# Editing a nanobody against dephospho-CoA kinase

The nanobody covers a patch of dephospho-CoA kinase made of helices, loops and a little strand. The surface offers tyrosines and leucines, several charged side chains, and a tryptophan at the end of the chain.

Target sequence: MIICVCGMIGAGKSLYCKGKNGIVSDCDELGDKEKQLDFTLENELKSENIYHITCYPTQKEREIFKNMDVKYIWINTTYSQCRNNILRRGRERDLKNMVAVLQRNEDILNRYLHSEIRFEVIDIFQTNERW

Starting nanobody: QVQLQESGGGLVQAGGSLRLSCAASGRTSSLHTVGWFRQAPGKEREFVTAILLNQGFANYADSVKGRFTISRDNAKNTAYLQMNSLKPEDTAVYYCAGSADGPSTRPSGYDYWGQGTQVTVSS

Computed backbone of the complex, before any changes:
Amino acid sequence: MIICVCGMIGAGKSLYCKGKNGIVSDCDELGDKEKQLDFTLENELKSENIYHITCYPTQKEREIFKNMDVKYIWINTTYSQCRNNILRRGRERDLKNMVAVLQRNEDILNRYLHSEIRFEVIDIFQTNERW
Amino acid sequence: QVQLQESGGGLVQAGGSLRLSCAASGRTSSLHTVGWFRQAPGKEREFVTAILLNQGFANYADSVKGRFTISRDNAKNTAYLQMNSLKPEDTAVYYCAGSADGPSTRPSGYDYWGQGTQVTVSS
């Protein structure tokens, strides 16, 4: 099964995948999203689960995954907690470009808010603002 | 489970305002998202707005942007829909919806539904 691991930059998507029994497909390690997608498709039958890490699935990913055994999860780290995570443990590239990273997180969150995908919500960092 | 109860509907003149409430009871800590949908006679139930309970961010249908505002009071387990500048085309039964999953613009994204409250906007 493909597990599409979604969330903002700094949400903890890689942390969620750490220690999971399965193959991890990460664009940051594979170079670009097309190579990542090819890797996911080539390896989806080689393990019970393949963890496809993305901030939000692209139109191409959604179209290809539509006819596959896929689960979408959202790493439910708040915008402010993501900012704090980036500041504390962020890459030098992200720290140099914090305005752009935060703007991208606003775009990712907006896509999530407008989504037609039913995401299973996963909490990694406790912040209890639920009812 | 979770029970949702709408209130605040009624008859109002075009240009007027109404405030709807959605009170949640039961296992309310399982909710992540609250939304509002509406259904006019002979039409399918359509998305109006949704709010993330943990952050307060909201999404609005284009037809209501700038006129409607969703808010929540987590201490009271209640969501509100402030409807301003009402138009006859806003006439519908308004439904509160809740989900333990992420937000959705589709009714199928929500597991809990209120009974609905009628909003009628006269010209």

Every structure and effect on binding here is computed, not measured. Residues are numbered sequentially along each chain, without an antibody scheme. Each round edits the baseline, meaning the best nanobody so far.

## Round 1: Leu31→Asn + Ser104→Tyr

Leu31 in CDR1 lies against target Trp131, while Ser104 in CDR3 grazes target Ser115 and Glu116. What happens when the first turns polar and the second aromatic?

Prediction: The pair ranks lower, and the variant cannot be placed reliably. Asparagine may be a poorer partner for the tryptophan ring, though either edit could be responsible.

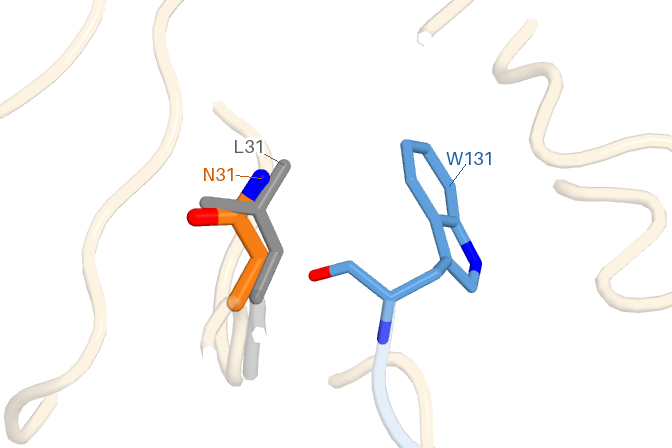
Leu31→Asn beside target Trp131, with the old side chain gray, the new one orange and target residues blue. Only one of the repeated predictions is pictured each time, with dashes for its possible hydrogen bonds; a bond that most other predictions lack is treated as absent in the text.

## Round 2: Leu52→Ser + Phe57→Leu + Asn59→Asp

In CDR2, Leu52 meets target Tyr112 and Leu113, Phe57 meets target Tyr79 and Leu109, and Asn59 hydrogen-bonds to target His114 and the Leu113 backbone. How does this helical surface take less bulk and a negative charge?

Prediction: The variant comes out far behind, with no dependable pose. Reduced hydrophobic cover and the loss of asparagine's hydrogen-bond donor are both plausible causes.

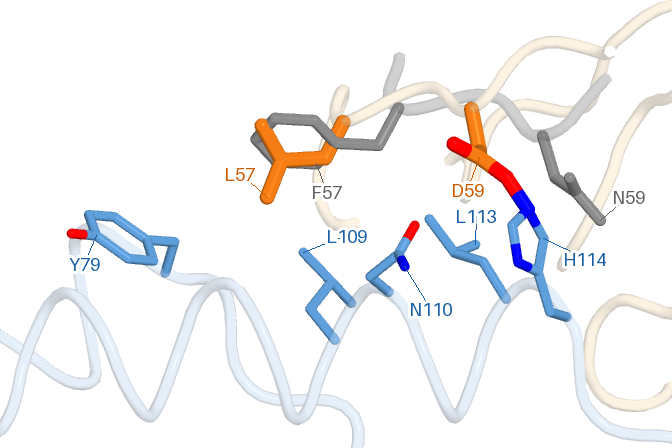
Asn59→Asp and Phe57→Leu near target Tyr79, Leu109, Leu113 and His114.

## Round 3: Leu52→Ile + Ser99→Ile

Leu52 rests on target Tyr112 and Leu113, and Ser99 in CDR3 just reaches target Arg118. What if both become isoleucine?

Prediction: This is computed to be strongly unfavorable, and the binding geometry is uncertain. Branching near the backbone may fit poorly at 52, or the larger residue at 99 may crowd CDR3.

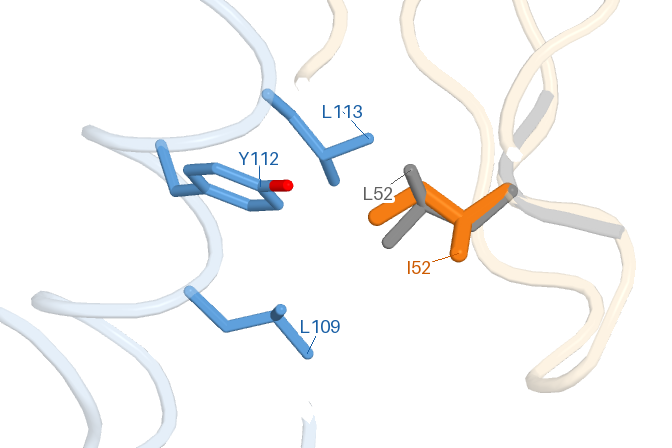
Leu52→Ile with target Leu109, Tyr112 and Leu113.

## Round 4: Arg106→Leu

Arg106 in CDR3 lies along target Glu116 and forms a salt bridge with it. How does an uncharged leucine fare there?

Prediction: It ranks far lower, leaving no trustworthy complex to inspect. In this baseline, the charge pair may help hold CDR3 in place.

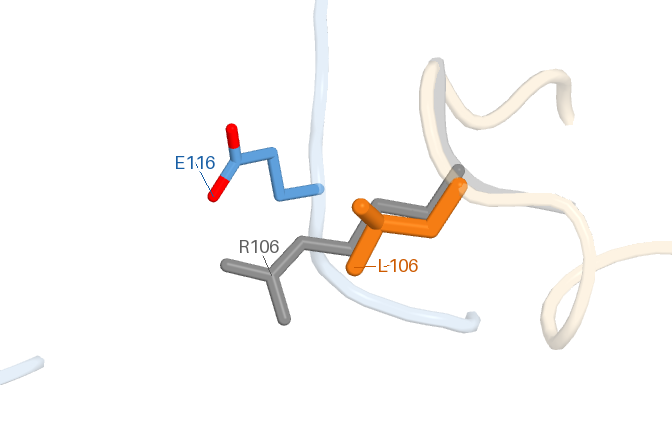
Arg106→Leu beside target Glu116, with the variant laid onto the earlier design's pose.

## Round 5: Pro103→Trp + Arg106→Lys + Gly109→Ile

Pro103 sits against target Tyr112 and Leu113, Arg106 pairs with target Glu116, and Gly109 brushes target Arg118. What follows from editing all three CDR3 positions?

Prediction: The design falls far behind and has no settled placement. Replacing proline and glycine with bulky residues could reshape the loop, but this round isolates no single edit.

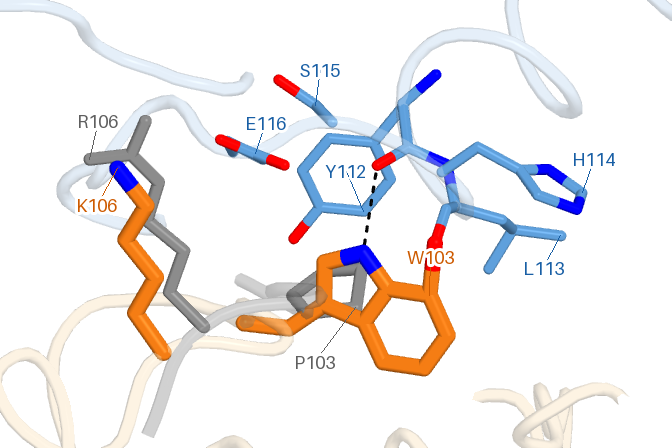
Pro103→Trp and Arg106→Lys along target Tyr112 through Glu116.

## Round 6: Thr105→Tyr + Ser108→Ala + Gly109→Ser

Thr105 contacts target His114 and bonds backbone to backbone with target Ser115. The Ser108 backbone bonds to target Arg118, which Gly109 skims. How does this stretch of CDR3 respond to new side chains?

Prediction: The combination is computed to be very unfavorable. With no reliable pose, a loop shift that disturbs those backbone bonds is only a guess.

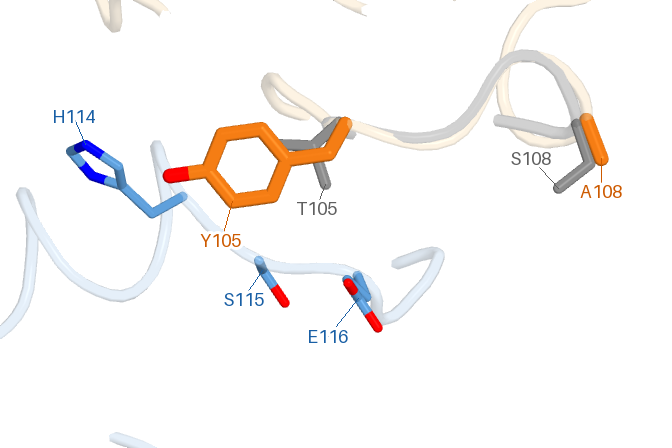
Thr105→Tyr and Ser108→Ala, overlaid on the earlier pose, with target His114, Ser115 and Glu116.

## Round 7: Leu53→Met + Asp111→Ala

Leu53 in CDR2 presses on target Trp131, and Asp111 in CDR3 forms a salt bridge with target Arg118. What do methionine and alanine do here?

Prediction: Together they rank far lower, and the contacts are unresolved. Alanine cannot keep the salt bridge, a likely cost, although methionine may contribute too.

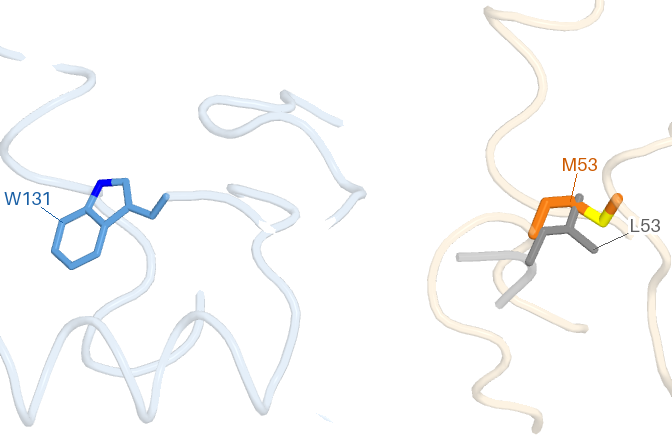
Leu53→Met next to target Trp131.

## Round 8: Phe57→Ser

The ring of Phe57 leans on target Tyr79 and Leu109. What if a small polar side chain takes its place?

Prediction: Serine comes out far behind, without a credible pose. This baseline appears to depend on the ring's hydrophobic contact.

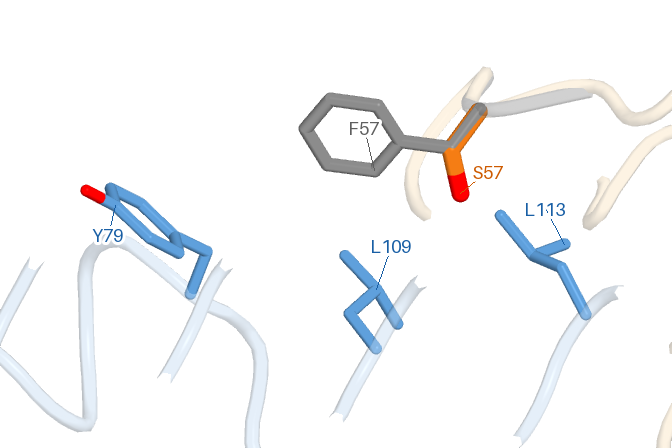
Phe57→Ser, superimposed on the earlier pose, with target Tyr79, Leu109 and Leu113.

## Round 9: Asn54→Ser + Ala58→Phe

In CDR2, Asn54 hydrogen-bonds to target Asn76, and Ala58 hardly reaches target Leu113. What comes of shortening one and enlarging the other?

Prediction: The variant ranks far lower, so the starting design remains the baseline. Its placement is uncertain, but serine may fall short of target Asn76, or phenylalanine may crowd the loop.

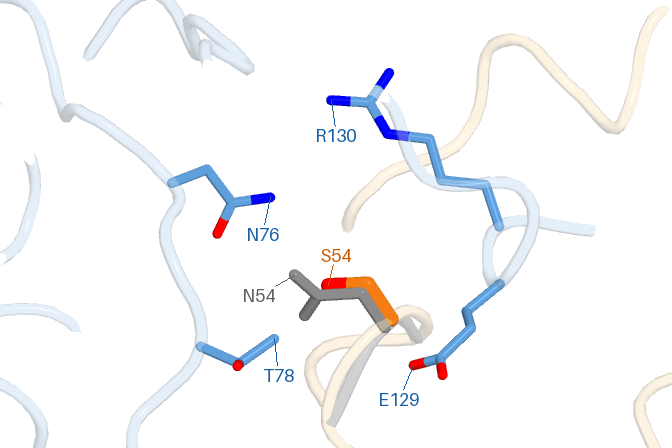
Asn54→Ser among target Asn76, Thr78, Glu129 and Arg130.

## Round 10: Arg106→Lys

Arg106 makes its salt bridge with target Glu116. What does lysine, also positive, do as the only edit?

Prediction: It comes out far ahead and becomes the baseline. Lys106 touches target Glu116, though without a salt bridge in this model. In the framework, Arg72 gains a salt bridge with target Glu129, and Asn74 meets target Arg130. The local contact does not explain the gain, which may reflect a resettling of the whole nanobody. Round 5's loss therefore probably involves its other edits.

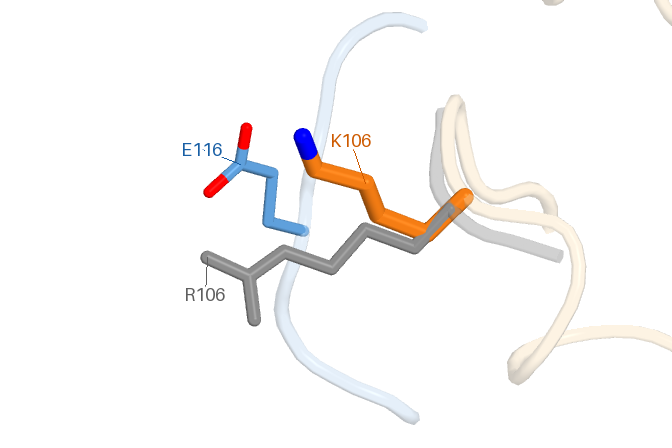
Arg106→Lys beside target Glu116.

## Round 11: Val34→Ala + Ser99→Thr + Gly102→Tyr

Val34 in CDR1 contacts target Trp131. In CDR3, Ser99 grazes target Arg118, and Gly102 shares a backbone hydrogen bond with target Phe119. How do these changes in size play out?

Prediction: They are computed to be strongly unfavorable, and no clear pose emerges. Tyrosine may not fit where the backbones approach closely, and alanine may leave a gap beside the tryptophan.

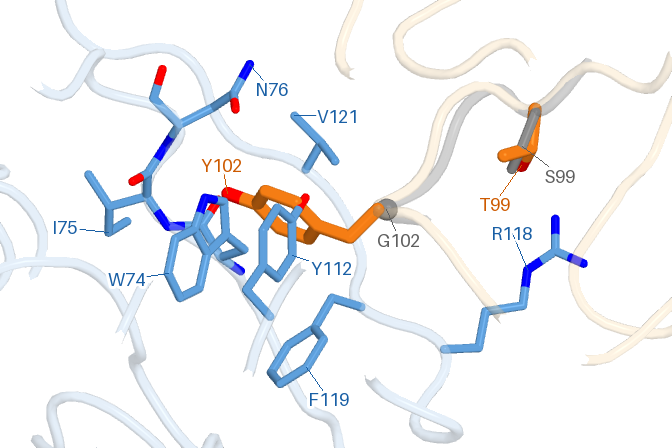
Gly102→Tyr and Ser99→Thr, placed on the earlier pose, near target Tyr112, Arg118, Phe119 and Val121.

## Round 12: Leu31→Met + Asp101→Ala

Leu31 touches target Trp131. Asp101 in CDR3 contacts target Phe119 and Arg118, forming a salt bridge with the latter. What happens with a more flexible hydrophobic residue and one less charge?

Prediction: The pair ranks higher and is carried forward. Met31 stays against target Trp131, and Ala101 still touches target Arg118. That arginine now bonds to the binder's backbone at Gly109 instead of Ser108, and Asn54 gains a hydrogen bond to target Asn76. The lost salt bridge may be dispensable because Asp111 also pairs with the arginine. Neither edit can be credited alone.

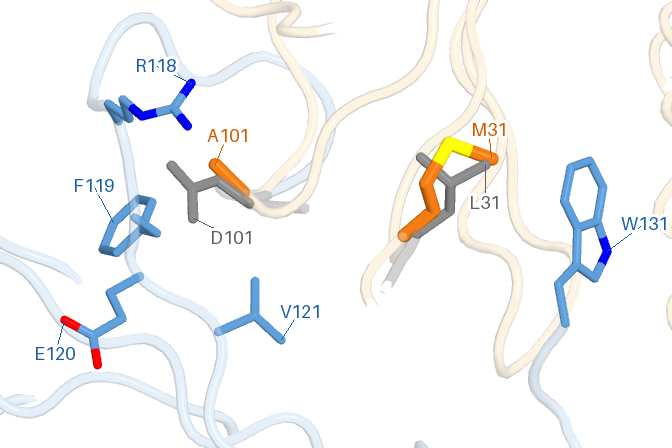
Asp101→Ala and Leu31→Met with target Arg118, Phe119 and Trp131.

## Round 13: Ala100→Ser + Lys106→Leu

Ala100 in CDR3 skims target Val121. In the present baseline, Lys106 both touches target Glu116 and forms a salt bridge with it. What do serine and leucine change?

Prediction: The ranking is about level, and the baseline stays. Leu106 lies against target Glu116, Ser100 grazes target Arg118 and Val121, and Thr105 regains its backbone bond with target Ser115. Compared with round 4, charge at 106 seems less important, perhaps because other contacts now hold the pose.

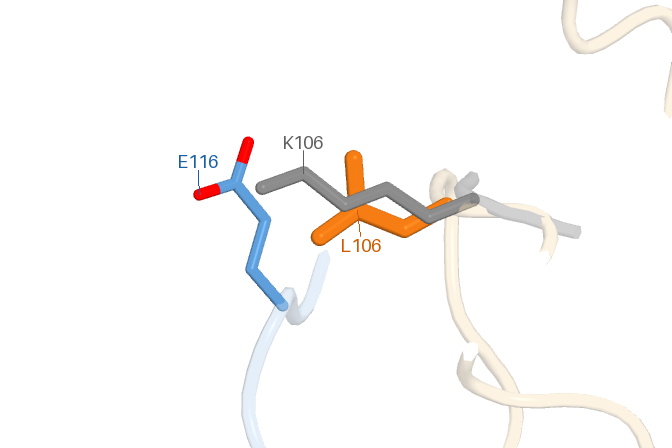
Lys106→Leu next to target Glu116.

## Round 14: Leu53→Ser + Lys106→Tyr

Leu53 flanks target Trp131, and Lys106 pairs with target Glu116. How do a small polar residue and an aromatic one compare?

Prediction: They come out behind. Ser53 still contacts target Trp131, Tyr106 scarcely reaches target Glu116, and Asn74 gains a bond to the backbone of target Glu129. Thinner cover of the tryptophan or the weakened glutamate contact could explain the loss.

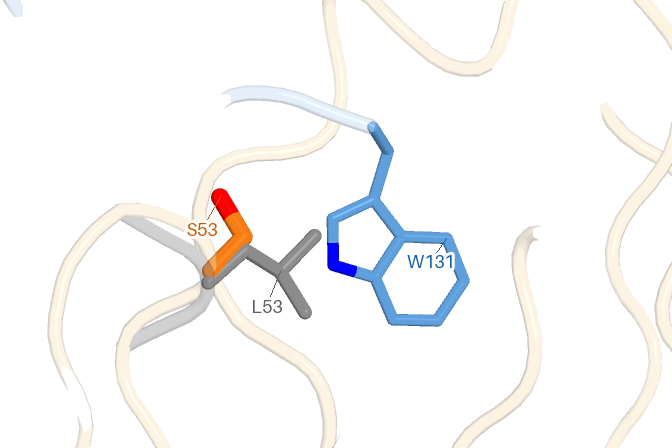
Leu53→Ser beside target Trp131.

## Round 15: Asn59→Tyr

Asn59 nestles against target Leu113 and His114, hydrogen-bonding to the histidine. What does a ring do in its place?

Prediction: The edit is computed to be unfavorable. Tyr59 keeps only the packing against target His114. Gly102 loses its backbone bond to target Phe119, and Lys106 its packing against target Glu116, suggesting that the extra bulk nudges CDR3 away.

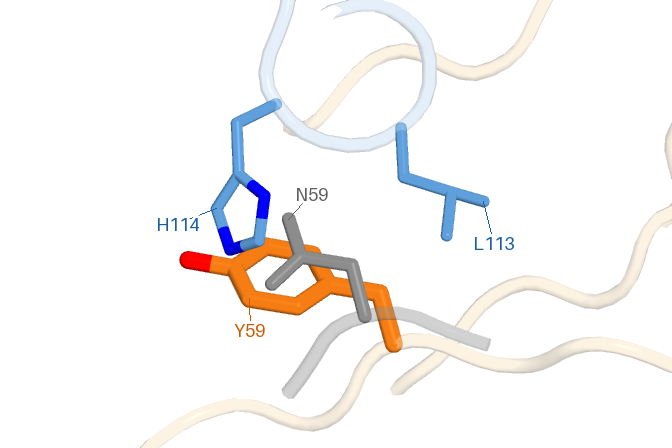
Asn59→Tyr with target Leu113 and His114.

## Round 16: Leu52→Thr + Asn54→Tyr

Leu52 covers target Tyr112 and Leu113, while Asn54 bonds to the side chain and backbone of target Asn76. What if the first shrinks and the second grows?

Prediction: The design ranks lower. Thr52 only brushes target Leu113, and Tyr54 rests on target Thr78 without the old hydrogen bonds. Gln55, Arg72 and Asn74 lose interactions with target Tyr79, Glu129 and Arg130, respectively. New contacts from the binder's Phe57, Ser99 and Thr105 apparently do not compensate.

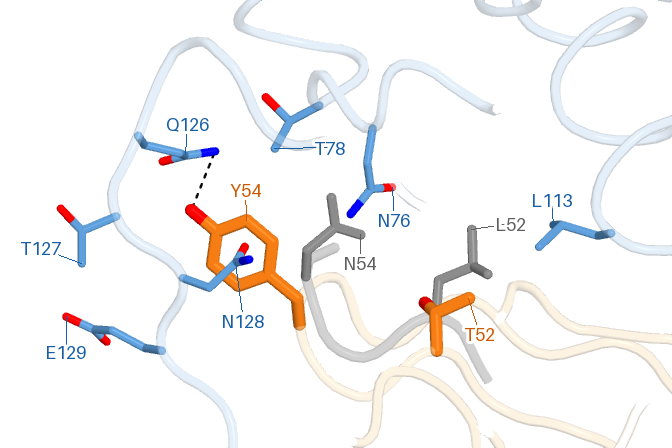
Asn54→Tyr and Leu52→Thr near target Asn76, Thr78, Leu113 and Glu129.

## Round 17: Phe57→Ser + Ala100→Ser + Thr105→Gln

Phe57 now leans on target Leu109. Ala100 skims target Val121, and Thr105 grazes target Ser115 and Glu116. How do two serines and a glutamine fare?

Prediction: The trio comes out ahead and is kept. The new contacts are all faint: Ser57 with target Leu109 and Leu113, Ser100 with target Arg118 and Val121, and Gln105 with target His114. Asn59 loses its hydrogen bond to that histidine, and Lys106 lets go of target Glu116. These contacts do not explain the gain. The contrast with round 8 suggests that the effect of Phe57→Ser depends on the surrounding sequence.

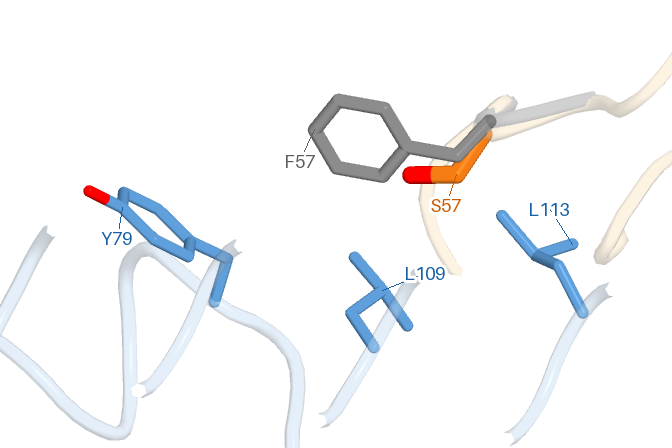
Phe57→Ser with target Tyr79, Leu109 and Leu113.

## The resulting design

The round 17 design is the best overall and ranks far higher than the start in the prediction. It carries Leu31→Met + Phe57→Ser + Ala100→Ser + Asp101→Ala + Thr105→Gln + Arg106→Lys, and its interface is modelled with confidence.

Final nanobody: QVQLQESGGGLVQAGGSLRLSCAASGRTSSMHTVGWFRQAPGKEREFVTAILLNQGSANYADSVKGRFTISRDNAKNTAYLQMNSLKPEDTAVYYCAGSSAGPSQKPSGYDYWGQGTQVTVSS

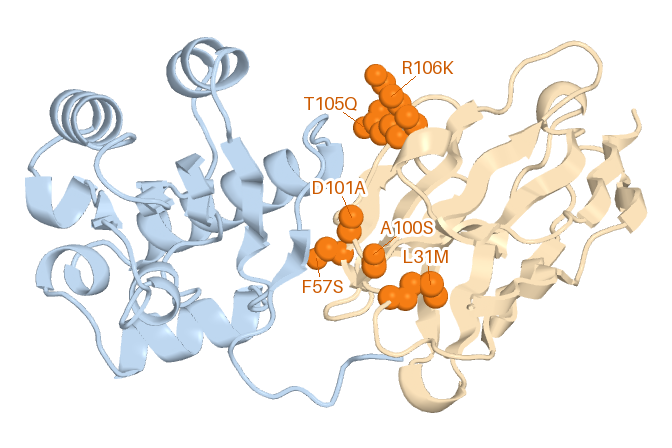
The whole final complex, with the target pale blue, the binder pale orange and side chains that differ from the start as orange spheres.

## What does this target want from a binder?

The predictions favor a largely hydrophobic pocket around target Trp131, built from the binder's Ala24, Thr28, Met31, Val34, Leu53 and Ala79, together with Asn74 and Asn77. They also favor Leu52 and Pro103 against target Tyr112 and Leu113.

The preferred polar contacts come from compact amides, with Asn54 at target Asn76 and Asn59 at target Leu113 and His114. Gly102 bonds to the backbone of target Phe119, while Asp111 and Arg72 complement the charges of target Arg118 and Glu129.

Variants that shrink the pocket residues, replace Leu52, remove Asp111 or put aromatic rings at 54, 59, 102 or 103 all rank lower, so the predictions argue against these edits, although most come in combinations. Lysine at 106 is the one isolated predicted gain, yet its salt bridge is absent from the final model. Positions 57 and 106 respond differently as the baseline changes, so an edit computed to be unfavorable in one design can be worth retrying in another.